The target is a 3'-5' exonuclease domain-containing protein from Mesangiospermae.

Target sequence: MSTSSTLTYNSFEKQVYDVTFNNNDHITTTVTNVAYVAEQWISEVKYVHHHRLHKLIVGLDIEWRPNNRFHPNNPVAILQVCVGRRCLIFQIHYFVGGLPECLEDFLKEESYKFVGVGIEKDIIKLEEDLNMTVSKAYELGDLAEGRYNEKWLKNVGLKGLAKQVLGIELEKPKHISRSNWAVRYLSYEQVEYATVDAFVSFEIGRILFLD

Starting minibinder: MKRRLERLKRALKRFIKYVKEFEKFLIIAKEAKGKESESDKKIRESQFSFDVERLEISYLSFLIALIKFIKELQ

A model of the two together, with the target as the first chain:
């Protein structure tokens, strides 16, 4: 795996990481369960991307504690959103209030395009667990099929799309993907995994929406 | 006002959902106790701690949503 991370800021309210992906991409990832930190992150994104807010592309993903025989339907534990080289990991499990109003408003913004693989299932889980709505969501497999006129692209998953659209062999280790995402402090590997999934979704979506 | 009431309703719905899910967990856990593998015992104990924490946070979330709604009426 060619992903690494460095913790660059640490407080009770947030942790900030520099995530290096595939030697070329440096993603700044903020991990928080605090509403005003999410507000600040959103404000920074809107400032940096002010000239494209009418068509903003957002990589979206979620993770939760693995289901088991004692609890077959664990609720969403984290939400990732990625715009450009900025990623937010919001720790829903530890937020008093479900989601902060700023994130609710962000997800409901009709001018933003939310992209991911399996995004319909993610939106259903967000609705069921948090009564949240995501306004404009796009399945990356469908976009790729349409862009390249290749039916098989609908079902290759994020790893397959990363290979076909980005030329990258994406590693998705099962011991991380099936880890406990509801921990108070995410491991370096969890931050790397969650960041890369959201960023790769963003980058594929960005390319697929280019004419 | 309307937004505060809607958030209060959602917080209550989540708390009630988690109470119901905790009841289901307790039934399953009771039936498994004494019959489970050591691996299942660790999963059960970990899930119990998680479910209790989730109940506590959702109850607090409901109380805070209620307080905010009432303050907006004043």
């Amino acid at each position: 795996m060619s992903t690494s991370s460095t913790l660059t800021y640490n407080s009770f309210e947030k942790q900030v990481y520099d995530v290096t992906f595939n030697n070329n991409d440096h993603i700044t990832t903020t991990v928080t369960n605090v509403a005003y930190v999410a507000e600040q992150w959103i404000s920074e994104v809107k400032y940096v991307h002010h000239h494209r807010l009418h068509k903003l592309i957002v990589g979206l993903d979620i993770e939760w504690r693995p289901n088991n025989r004692f609890h077959p339907n664990n609720p969403v534990a984290i939400l990732q959103v990625c715009v450009g080289r900025r990623c937010l990991i919001f720790q829903i499990h530890y937020f008093v209030g479900g989601l902060p109003e700023c994130l609710e408003d962000f997800l409901k913004e009709e001018s933003y395009k939310f992209v991911g693989v399996g995004i319909e299932k993610d939106i259903i889980k967000l609705e069921e667990d948090l009564n949240m709505t995501v306004s404009k969501a796009y399945e990356l497999g469908d976009l790729a099929e349409g862009r390249y006129n290749e039916k098989w692209l609908k079902n290759v998953g994020l790893k397959g799309l990363a290979k076909q659209v980005l030329g990258i062999e994406l590693e998705k280790p099962k011991h991380i993907s099936r880890s406990n995402w509801a921990v108070r402090y995410l491991s370096y590997e969890q931050v790397e995994y969650a960041t890369v999934d959201a960023f790769v979704s963003f980058e594929i979506g960005r390319i697929l929406f280019l004419d | 006002m309307k937004r505060r009431l809607e958030r209060l309703k959602r917080a209550l719905k989540r708390f009630i959902k988690y109470v119901k899910e905790f009841e289901k967990f307790l039934i399953i856990a009771k039936e498994a106790k004494g019959k489970e593998s050591e691996s299942d015992k660790k999963i059960r104990e970990s899930q119990f701690s998680f479910d209790v924490e989730r109940l506590e946070i959702s109850y607090l979330s409901f109380l805070i949503a209620l307080i905010k709604f009432i303050k907006e009426l004043q």

All structures here are predicted, and each mutation's effect on binding is computed rather than measured.

## Trial 1: Phe50 and Ala65

What happens when the binder's phenylalanine 50 goes to tyrosine and alanine 65 to glutamate? Both sit in its second helix, where Phe50 rests against the target's Arg65, His93 and Ala182, and Ala65 has no lasting contact.

The modelled interaction gets stronger, and this becomes the working design. Tyr50 keeps the same neighbours, while Glu65 stays unengaged. A hydroxyl may suit these partly polar surroundings, but neither mutation can be credited alone.

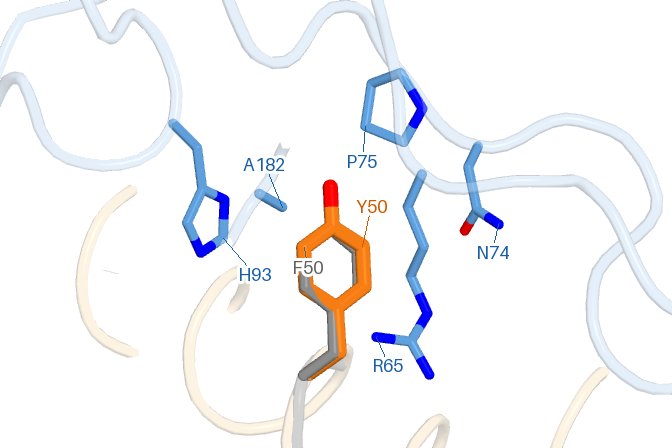
Phenylalanine 50 to tyrosine, old side chain gray and new orange, with the target's Arg65, Asn74, Pro75, His93 and Ala182 in blue. Throughout, dashed lines are the polar contacts of just the one model drawn; the discussion ignores those that don't recur across predictions.

## Trial 2: Ala29 and Ile57

Ala29, in the binder's first helix, grazes the target's Phe70, while Ile57, in the second, lies against His93, Tyr94 and Val96. How do alanine 29 to proline and isoleucine 57 to leucine fare?

The pair ranks worse and is dropped. Leu57 retains only His93, and the binder's Phe25, Ala32 and Asp40 lose Phe70. Proline may distort the helix, leucine may fit less snugly, or both.

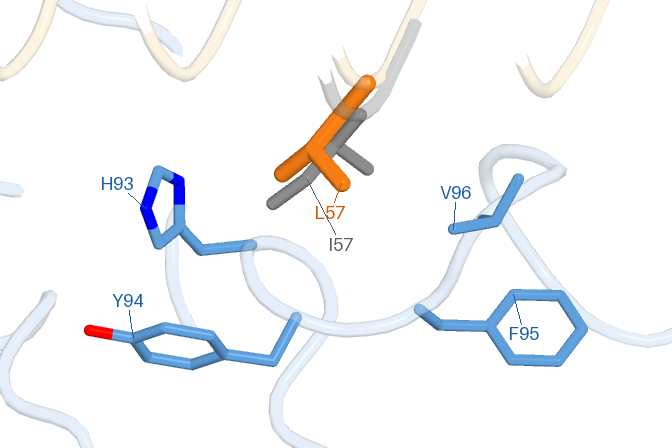
Isoleucine 57 to leucine beside the target's His93, Tyr94, Phe95 and Val96.

## Trial 3: Glu36 and Arg44

The binder's Glu36, in the connecting loop, brushes the target's Phe70, and Arg44, in the second helix, leans on it. What follows from glutamate 36 to isoleucine and arginine 44 to threonine?

This variant underperforms in silico, so the working design stands. Ile36 only skims the target's Arg69, and Thr44 hardly reaches Phe70. Arginine's long carbon chain probably covers that ring better, though losing an acid near Arg69 could also matter.

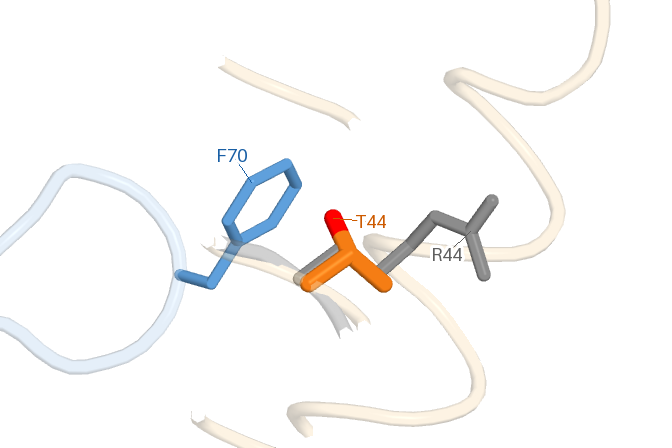
Arginine 44 to threonine next to the target's Phe70.

## Trial 4: Arg10 and Lys17

In the binder's first helix, Arg10 forms a salt bridge with the target's Glu104, touches Asn131 and sits near the like-charged Lys108. Lys17 pairs with Asp129 and hydrogen-bonds to the Glu128 backbone. What about arginine 10 to lysine with lysine 17 to valine?

By the model, the result is less likely to bind, and it is discarded. Lys10 keeps arginine's contacts and adds a hydrogen bond to the Asn131 backbone, but Val17 loses its partners. That makes valine, also a poorer helix former, the likelier cause.

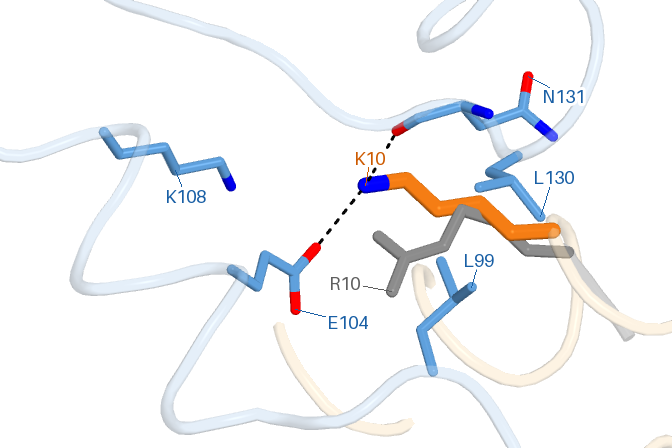
Arginine 10 to lysine among the target's Leu99, Glu104, Lys108, Leu130 and Asn131.

## Trial 5: Gln47

Gln47, in the binder's second helix, hydrogen-bonds to the target's Arg65, Asn68 and Asn74 and touches His71. What does glutamine 47 to threonine do?

It ranks better and joins the working design. Thr47 keeps the Asn68 bond and meets Phe70, while the binder's Tyr50 and Asp51 settle against His71. The shorter side chain may let this target loop nestle closer, apparently outweighing the lost hydrogen bonds and the loss of the Lys17 salt bridge.

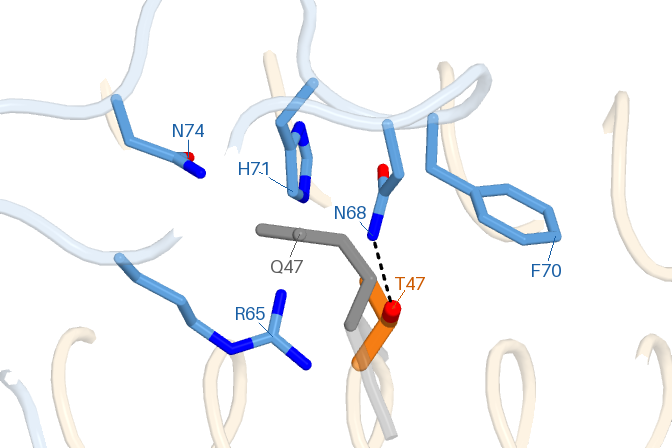
Glutamine 47 to threonine with the target's Arg65, Asn68, Phe70, His71 and Asn74.

## Trial 6: Arg10 and Ile64

The binder's Arg10 now rests only on the target's Asn131, and Ile64, in the second helix, on Val96. How does the design respond to arginine 10 to asparagine and isoleucine 64 to valine?

It outperforms the working design in silico, and both mutations are carried forward. Asn10 adds a hydrogen bond to Asn131, and Val64 still meets Val96. A compact amide plausibly suits this spot, although valine's share cannot be separated.

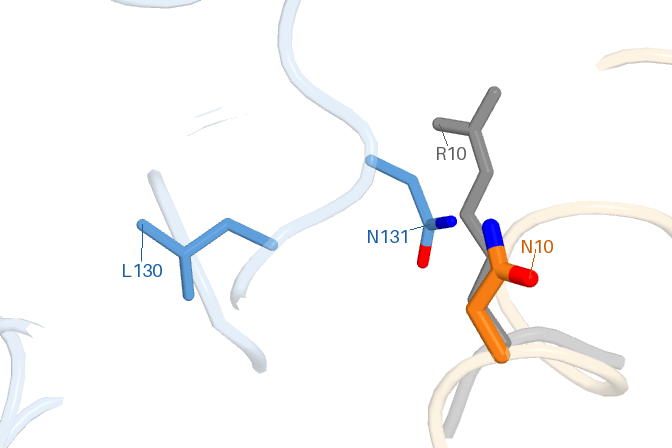
Arginine 10 to asparagine near the target's Leu130 and Asn131.

## Trial 7: Val19

Val19, in the binder's first helix, has no stable contact with the target. Does valine 19 to isoleucine make a difference?

The ranking hardly moves, and valine stays. Ile19 is equally uninvolved, so its extra carbon presumably offers the interface nothing.

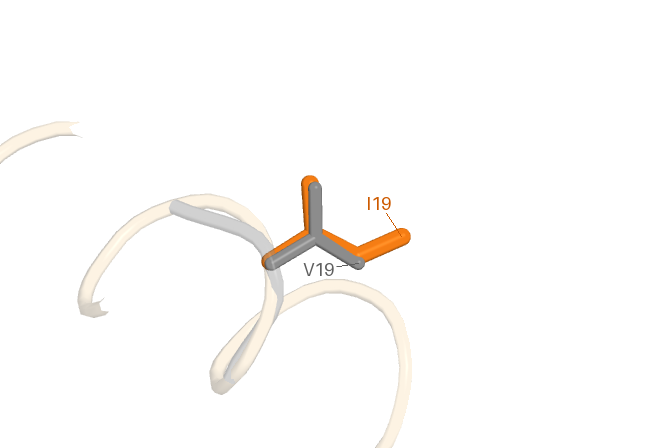
Valine 19 to isoleucine, with no target residue close enough to draw.

## Trial 8: Ser39 and Ile43

In the binder's second helix, Ser39 has no regular partner, while Ile43 lies against the target's Asn68 and Phe70. What comes of serine 39 to glutamate and isoleucine 43 to threonine?

The modelled interaction is about as strong as before, and neither is kept. Glu39 finds no partner either, and Thr43 preserves both contacts, perhaps because threonine branches as isoleucine does.

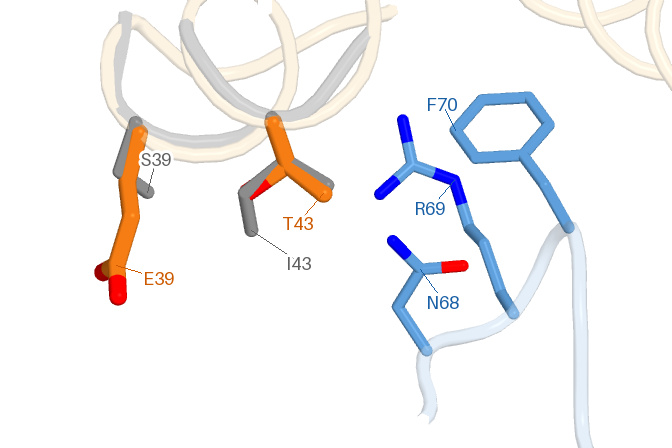
Isoleucine 43 to threonine and serine 39 to glutamate by the target's Asn68, Arg69 and Phe70.

## Trial 9: Glu53

Glu53, in the binder's second helix, hydrogen-bonds to the target's His93 and Tyr94 and presses against the latter. What is the effect of glutamate 53 to aspartate?

The modelled interaction gets weaker, so glutamate remains. Asp53 retains only the hydrogen bond to Tyr94. The charge is unchanged, which suggests that reach is what counts.

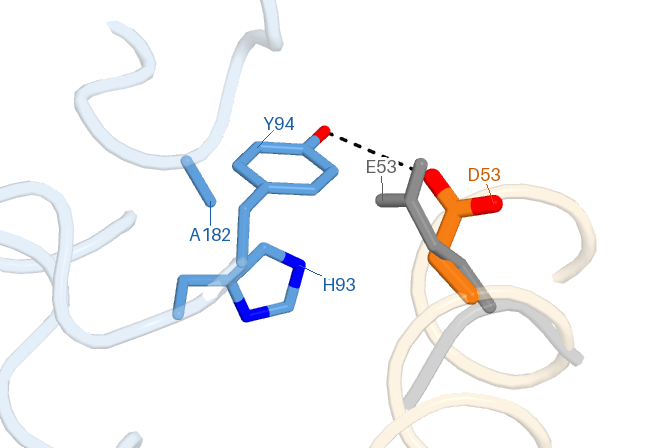
Glutamate 53 to aspartate facing the target's His93, Tyr94 and Ala182.

## Trial 10: Ile43 and Ser46

The binder's Ile43 touches the target's Asn68 and Phe70, and Ser46, a turn further on, hydrogen-bonds to Arg65. What if isoleucine 43 to threonine is paired with serine 46 to aspartate?

They rank about level with the working design and are set aside. Thr43 holds only Asn68 this time, and Asp46 merely brushes Arg65. Opposite charges evidently do not guarantee a salt bridge.

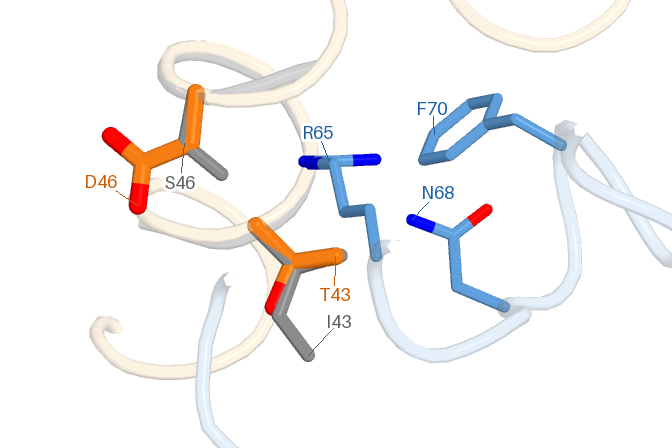
Isoleucine 43 to threonine and serine 46 to aspartate alongside the target's Arg65, Asn68 and Phe70.

## Trial 11: Phe25 and Tyr50

The binder's Phe25, in the first helix, lies on the target's Phe70, while Tyr50 nestles among Arg65, His71, Asn74, His93 and Ala182. Where do phenylalanine 25 to glutamine and tyrosine 50 to arginine lead?

The variant ranks far worse and is abandoned. The model cannot place it reliably, so there are no new contacts to read. Losing both aromatic rings, and putting a positive charge near the target's Arg65, are plausible causes that this trial cannot separate.

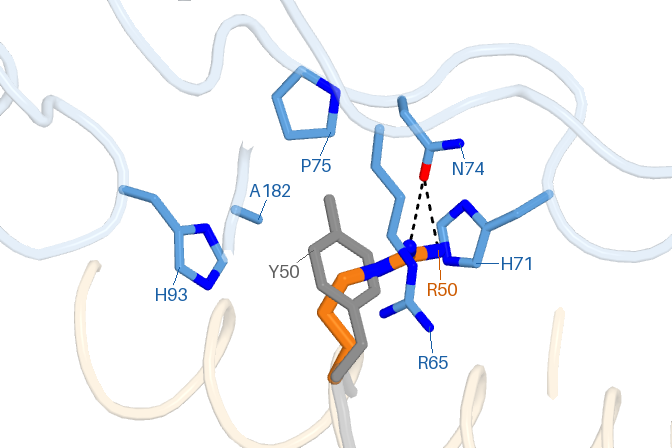
Tyrosine 50 to arginine with the target's Arg65, His71, Asn74, Pro75, His93 and Ala182.

## Trial 12: Tyr18

Tyr18, in the binder's first helix, rests on the target's Pro75. What changes with tyrosine 18 to alanine?

By the model, binding is about as likely as before, and tyrosine is retained. Ala18 loses the contact, but the binder's Arg54 shifts onto Pro75. Tyr50 and Arg54 give up contacts with His71, while the binder's Glu21 gains a hydrogen bond to it, an exchange that may compensate.

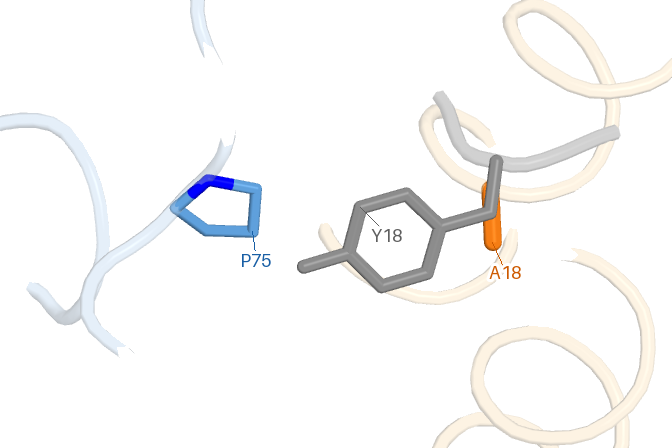
Tyrosine 18 to alanine opposite the target's Pro75.

## Trial 13: Glu21

In the working design, Glu21 of the first helix only grazes the target's His71. Does glutamate 21 to aspartate matter?

Performance in silico is much the same, and the mutation is not adopted. Asp21 also just skims His71, so length seems unimportant for so marginal a contact.

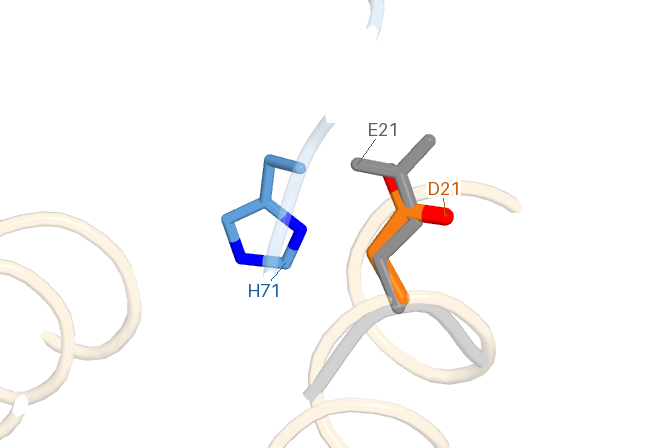
Glutamate 21 to aspartate near the target's His71.

## Trial 14: Arg14 and Arg54

The binder's Arg14, in the first helix, lightly touches the target's Gly97, Gly98, Asp129, Leu130 and Asn131. Arg54, in the second, lies against His71 and hydrogen-bonds to it. How do arginine 14 to leucine and arginine 54 to tryptophan turn out?

The modelled interaction gets much weaker, and both are rejected. Leu14 settles on Leu130 and Asn131, and Trp54 trades His71 for Pro75 and His93. The binder's Tyr50 also loses His71, and Glu53 loses Tyr94. The bulky ring may unsettle its neighbours, though leucine could share the blame.

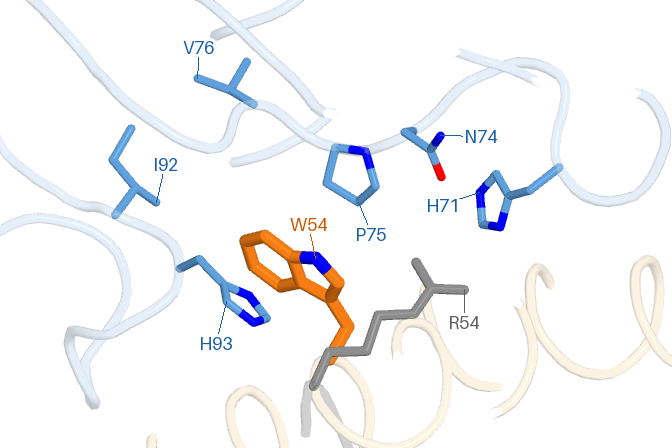
Arginine 54 to tryptophan amid the target's His71, Asn74, Pro75, Val76, Ile92 and His93.

## Trial 15: Arg54

With the binder's Arg54 bonded to the target's His71, what does arginine 54 to glutamine do alone?

It ranks worse, and arginine stays. Gln54 touches only Pro75, and the binder's Tyr50 loses His71 and Asn74. Glutamine and tryptophan both leave His71, suggesting that arginine's long, flexible side chain helps hold this patch together.

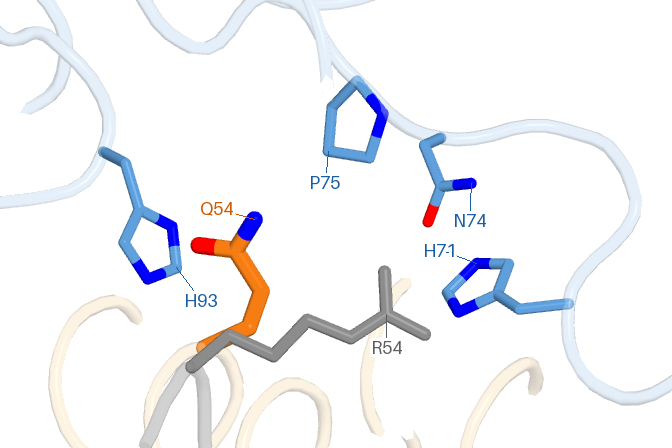
Arginine 54 to glutamine beside the target's His71, Asn74, Pro75 and His93.

## What this target wants

The best design is the one from trial 6, carrying Asn10, Thr47, Tyr50, Val64 and Glu65. It ranks far better than the start, with a confidently predicted interface.

Final sequence: MKRRLERLKNALKRFIKYVKEFEKFLIIAKEAKGKESESDKKIRESTFSYDVERLEISYLSFLVELIKFIKELQ

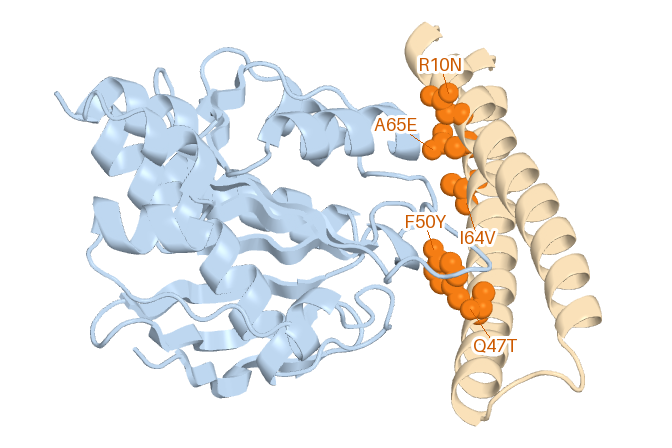
The final complex, target pale blue and binder pale orange, with side chains that differ from the start as orange spheres.

The predictions favor a binder whose second helix carries most of the interface. They prefer an aromatic ring at 50, a short polar threonine at 47, glutamate's reach at 53 toward the target's His93 and Tyr94, and arginine at 54 against His71. The binder's Phe25, Ile28, Ile43 and Arg44 surround the target's Phe70, while Ile57, Leu60 and Val64 give Val96 nonpolar cover.

On the first helix, the model favors asparagine at 10 facing the target's Asn131, a preference seen only alongside Val64. The binder's Arg3, Arg4 and Arg7 complement the target's acidic Glu101, Glu104 and Asp105, though these arginines are never varied.

Binder positions 18, 19, 21, 39, 43 and 46 tolerate the substitutions tried. The predictions disfavor shortening Glu53, replacing Arg54 and removing the rings at 25 and 50 together. On paired evidence only, they also caution against proline at 29, leucine at 57, threonine at 44 and valine at 17.